Target, dynein regulatory complex subunit 3: MNRLYDSMEPRVIDDGMLKLAVGEQGPQEEAGELAKQEGILFKDVLSLQLDFRNILRIDNLWQFENLRKLQLDNNIIEKIEGLENLTHLVWLDLSFNNIETIEGLDTLVNLEDLSLFNNRISSIDSLDALVKLQVLSLGNNQIDNMMNIIYLRRFSCLRTLSLSGNPISEAEDYKMFICAYLPDLVYLDFRRIDDHTASVSLSVSQPCETESSGPQISWKRGMEEQLPLPTTRRERAVPSS

Starting binder, a 79-residue miniprotein: MSEIREMLLREVKKFIKTVPPDETLESALKRFRVLLEKLFPKLPVTPEEKEELIKLLFDAVKDQFMRKIPEEERERERQ

The site is a sheet and its adjoining loops, displaying the target's aromatic F52, W91, F96, F117, Y187 and F190 and acidic D51, D73, D93, E112 and D113. Binder helix 1 lies against F52, while helix 3 runs from F96 across the sheet. All structures and binding outcomes here are computed, not measured.

## Trial 1

Problem: How does the M1R/A60D/K62A/D63N variant bind compared with the starting design?

Solution: It is predicted to bind more tightly, and all four mutations are kept. On helix 3, N63 preserves hydrogen bonds to target S115 and S137 while removing a negative charge near an acidic sheet, a plausible benefit. D60 and A62 still meet target F96 and F190, and R1 makes no lasting contact. No single mutation can be credited.

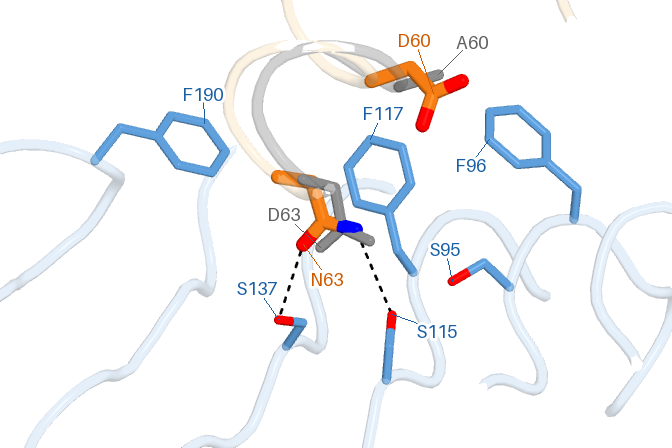
D63N and A60D near target F96, S115 and S137, with old side chains gray, new ones orange and target residues blue. The close-ups each come from a single predicted structure, whose polar contacts are dashed; the text goes by what most predictions agree on, which may be fewer bonds.

## Trial 2

Problem: Is R1M/D60A/A62K/E72N a gain, a loss or a wash?

Solution: A predicted loss. Positions 60 and 62 keep their aromatic partners, but binder R74 loses its hydrogen bond to target Q134. Since N63 remains, it may not explain the earlier gain alone, although E72N, outside the interface, clouds the comparison.

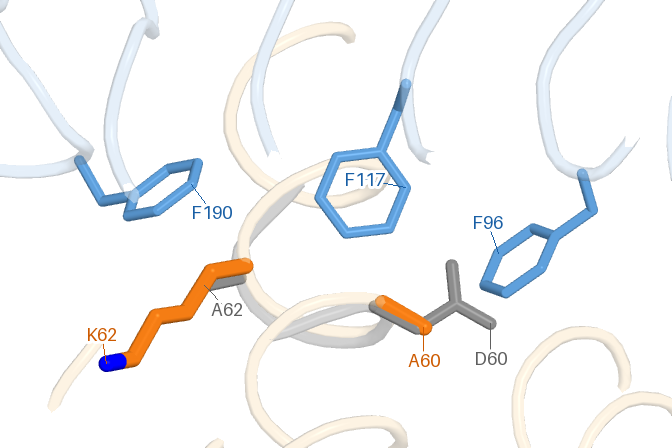
D60A and A62K beside target F96, F117 and F190.

## Trial 3

Problem: Which binds more strongly, L56A/E71D or the best design so far?

Solution: The best design so far, by prediction. Both mutations shorten helix 3 side chains. A56 no longer reaches target F96, and D71 trades a salt bridge with target K69 for a probably repulsive position near target D113.

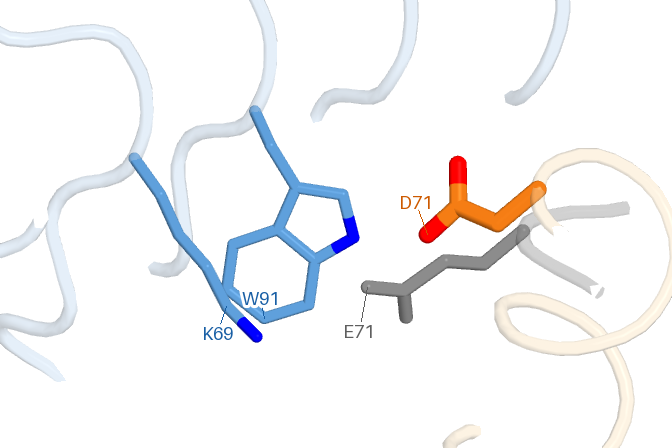
E71D near target K69 and W91.

## Trial 4

Problem: Is S2T/A62I/R74Y/R78A a stronger binder than the best design so far?

Solution: No, it is predicted to be far weaker. Late in helix 3, Y74 gives up arginine's salt bridge to target E112 and meets target R159 and T160 instead. The binder moves, and its P70 leaves target V135. Losing two arginines near an acidic surface may contribute.

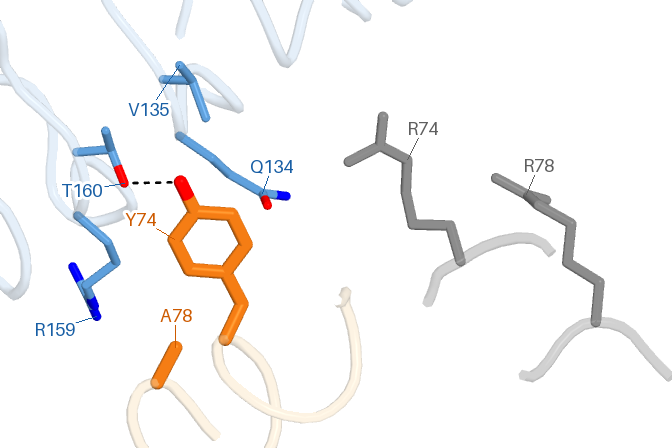
R74Y and R78A near target Q134, R159 and T160, with the old binder laid onto the new pose.

## Trial 5

Problem: Before ordering E3Q/R10Y/K13R/A62L, should we expect better or worse binding?

Solution: Worse; predicted binding drops. On helix 1, K13 pairs with both target D51 and D73, whereas R13 keeps only D73, a possible cause. Y10 and L62 retain contact with target F52 and F190, respectively, as the binder repositions.

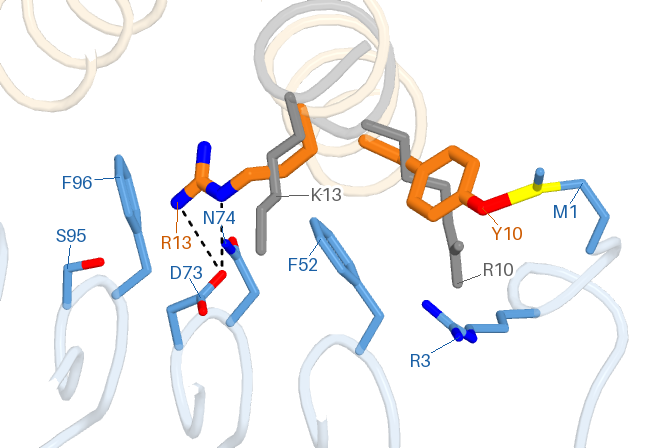
K13R and R10Y near target F52 and D73.

## Trial 6

Problem: In which direction does K13Y/L56I shift affinity?

Solution: Predicted affinity falls sharply. Y13 hydrogen-bonds to target D73, but a neutral ring cannot replace lysine's salt bridges. I56 still touches target F96, making the lost charge the likelier cause.

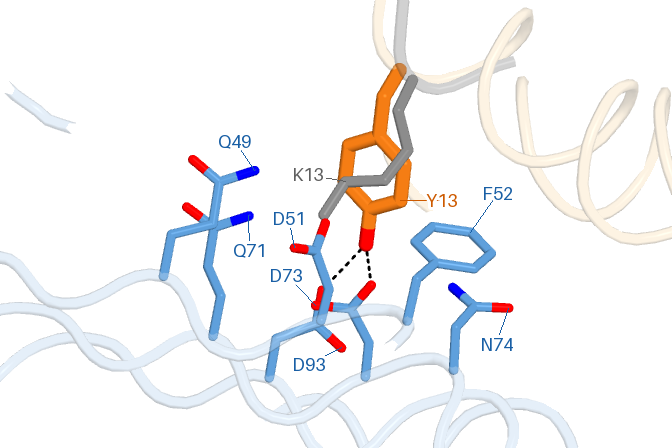
K13Y beside target D51, F52 and D73.

## Trial 7

Problem: How does D59A/P70M bind compared with the best design so far?

Solution: It is predicted to bind more tightly, and both mutations carry forward. P70 touches only target V135, while flexible, nonpolar M70 also reaches target T160 and Y187, and may suit helix 3 better than proline. A59 stays against target F117 without placing a charge beside the ring. Either could help.

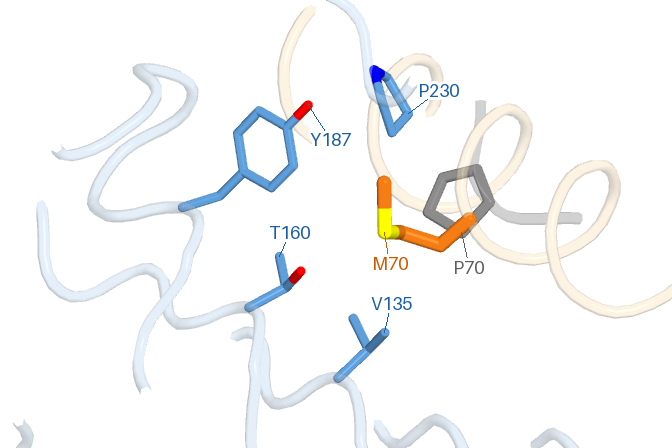
P70M among target V135, T160 and Y187.

## Trial 8

Problem: Is L9V/K13R a gain, a loss or a wash?

Solution: A predicted loss. On helix 1, V9 keeps leucine's contacts with target F52 and F96, but R13 loses target D51 and F52 as the binder shifts. Both arginine variants miss D51, suggesting that lysine's shape matters alongside its charge.

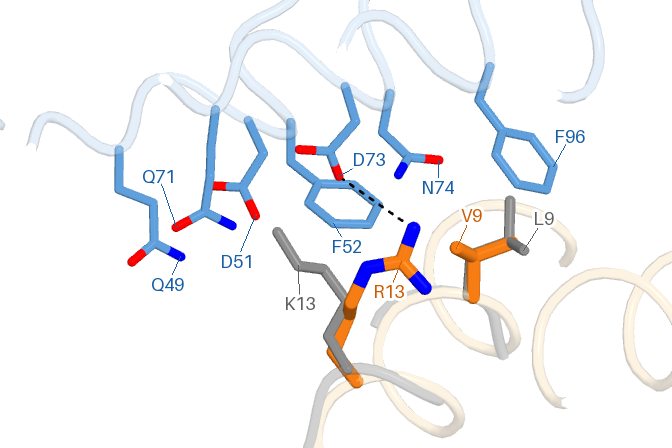
K13R and L9V near target D51, F52, D73 and F96.

## Trial 9

Problem: Which binds more strongly, L9F/D60L/E71V/E73I or the best design so far?

Solution: The best design so far, by a wide predicted margin. F9 and L60 lie against the target's phenylalanines, but V71 cannot form a salt bridge with target K69. The binder resettles, separating M66 from target T160 and M70 from target Y187. These losses may outweigh the added hydrophobic surface.

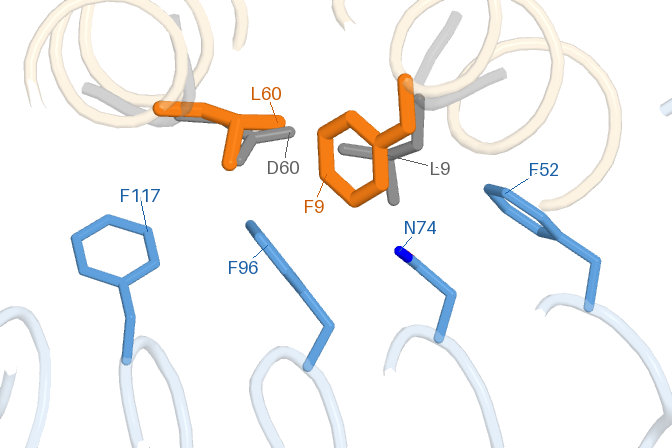
L9F and D60L near target F52, F96 and F117.

## Trial 10

Problem: Is R33A/F58E a stronger binder than the best design so far?

Solution: No, the two are predicted to be equivalent, so neither mutation is kept. Although the binder moves, neither position 33 on helix 2 nor 58 on helix 3 engages the target persistently, before or after.

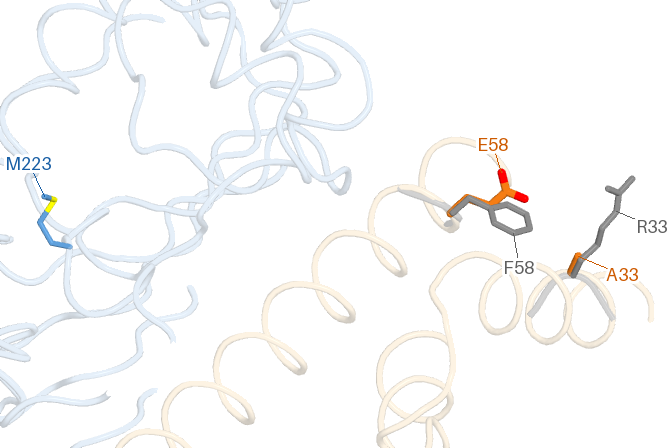
F58E and R33A, with target M223.

## Trial 11

Problem: Before ordering L9N/P44G, should we expect better or worse binding?

Solution: Neither; predicted binding is about the same, and the pair is set aside. N9 stays against target F52 and F96 and adds a hydrogen bond to target N74, perhaps offsetting its greater polarity. Binder position 44 sits in a loop outside the interface.

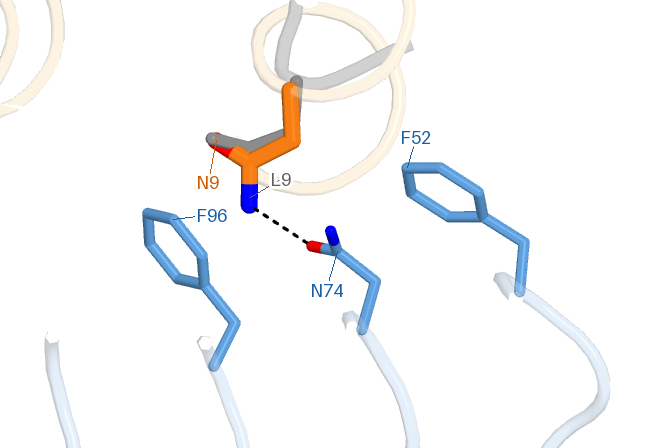
L9N among target F52, N74 and F96.

## Trial 12

Problem: In which direction does L9G/F65M/R67D/E73R shift affinity?

Solution: Steeply downward in the prediction, which finds no reliable placement for the binder. On helix 3, R67 normally lies against target W91, hydrogen-bonds to the target's L92 backbone and pairs with its D93 and D113. Aspartate would probably repel those acids, though G9 also removes a contacting side chain.

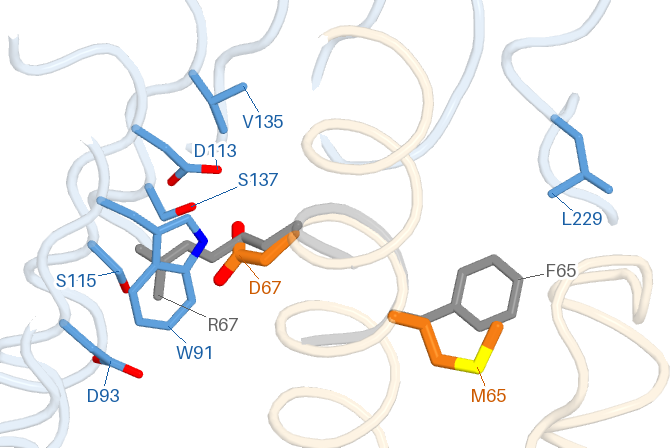
R67D and F65M near target W91, D93 and D113, with the variant laid onto the earlier design's pose.

## Trial 13

Problem: How does E6R/L9N/E26L/R67K bind compared with the best design so far?

Solution: It is predicted to bind far more weakly. K67 keeps target D113 but loses D93 and the L92 backbone, suggesting that arginine's branched tip matters. The binder also shifts, R6 swaps target F52 for N54, and L26 leaves target Q226, so the cause is not isolated.

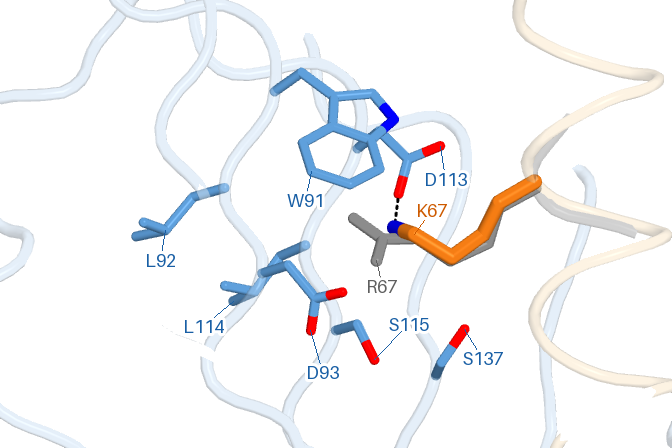
R67K near target L92, D93 and D113.

## Trial 14

Problem: Is E6T/I16V a gain, a loss or a wash?

Solution: A predicted wash, so neither mutation is adopted. On helix 1, T6 touches target F52 as glutamate does, suggesting that this contact needs no charge. Binder position 16 stays out of the interface.

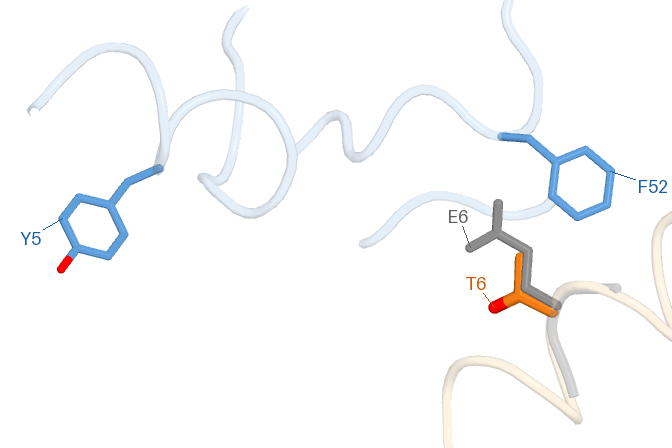
E6T beside target Y5 and F52.

## Trial 15

Problem: Which binds more strongly, E6I/R10S/K13E/M70N or the best design so far?

Solution: The best design so far is predicted to be much stronger. E13 puts a negative charge beside target D51 and D73, probably turning attraction into repulsion. Short S10 only grazes target F52, and polar N70 hydrogen-bonds to target T160 but loses Y187.

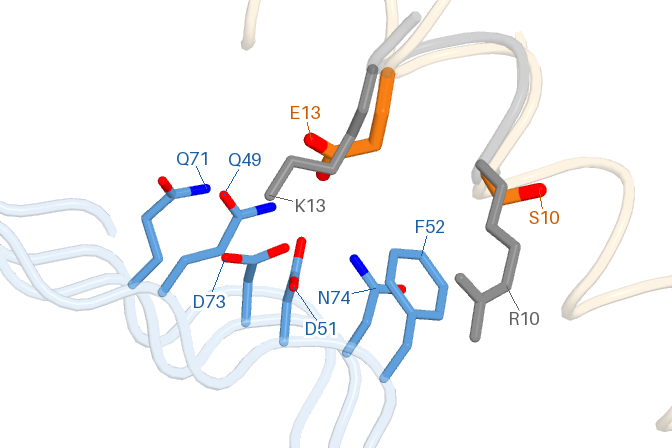
K13E and R10S near target D51, F52 and D73.

## Trial 16

Problem: Is M66D/R67Q a stronger binder than the best design so far?

Solution: No, it is predicted to be far weaker, and it sits differently. Of the target patch that M66 covers, T160, Y187 and F190, short, charged D66 retains only F190. Neutral Q67 keeps target W91 but loses the salt bridges and backbone bond. Both losses plausibly count.

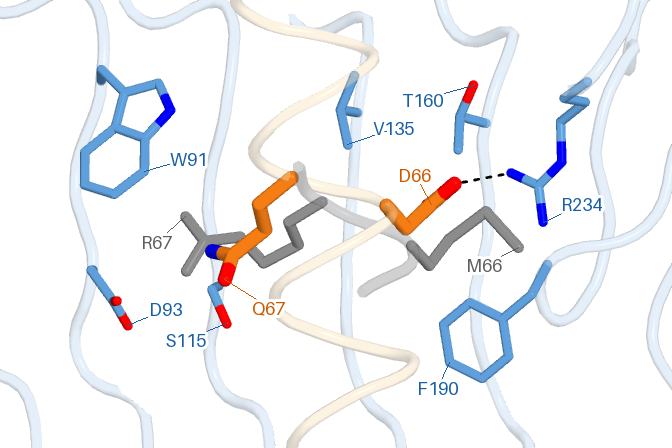
R67Q and M66D near target W91, D93, T160 and F190.

## Trial 17

Problem: Before ordering R1Q/S2Y/R10Y/N63K, should we expect better or worse binding?

Solution: Worse, according to the prediction. K63 exchanges a hydrogen bond to target S137 for one to target S95 and a salt bridge with target D93, while Y10 adds target L4. The binder moves, and these seemingly favorable contacts leave the decline unexplained.

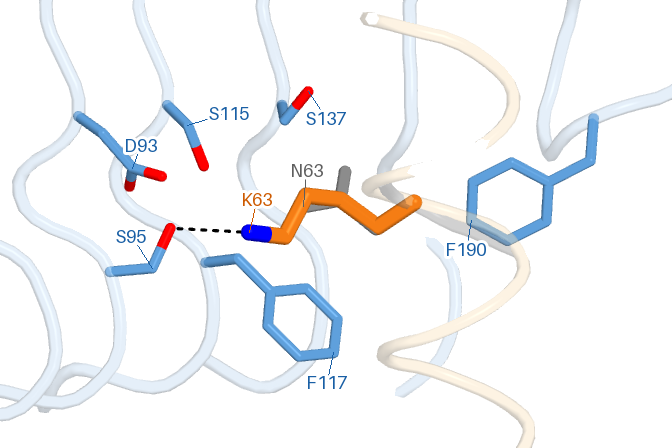
N63K near target D93, S95 and S137.

## What the target wants

The best design overall comes from trial 7, carries M1R/D59A/A60D/K62A/D63N/P70M and is predicted to bind more tightly than the start, with a confidently modelled interface.

Final binder: RSEIREMLLREVKKFIKTVPPDETLESALKRFRVLLEKLFPKLPVTPEEKEELIKLLFADVANQFMRKIMEEERERERQ

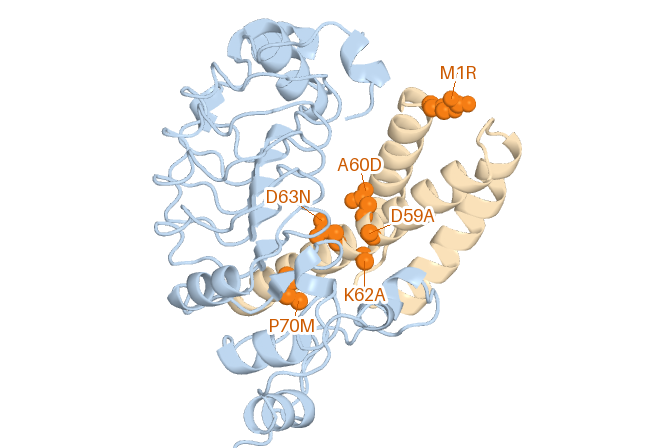
The final complex, with the target pale blue, the binder pale orange and side chains that differ from the start as orange spheres.

The predictions favor two positive anchors on the binder: lysine at 13 for target D51 and D73, and arginine at 67 for target D93, D113 and the L92 backbone. Every variant replacing either fares worse, even with charge preserved, though each carries other mutations too. Binder E71 and R74 supply further salt bridges, to target K69 and E112.

They also favor long nonpolar side chains at binder positions 66 and 70, where methionines cover target V135, T160, Y187 and F190, and a leucine at 56 to reach target F96. The best design has alanines at 59 and 62 beside the target's rings and a neutral hydrogen-bonding side chain at 63. Binder positions 6 and 9 appear more tolerant, accepting threonine and asparagine, respectively.

The modelled results argue against acids at binder positions 13 and 67, against shortening the side chains that reach the aromatic patches, and against adding hydrophobic bulk at the expense of salt bridges.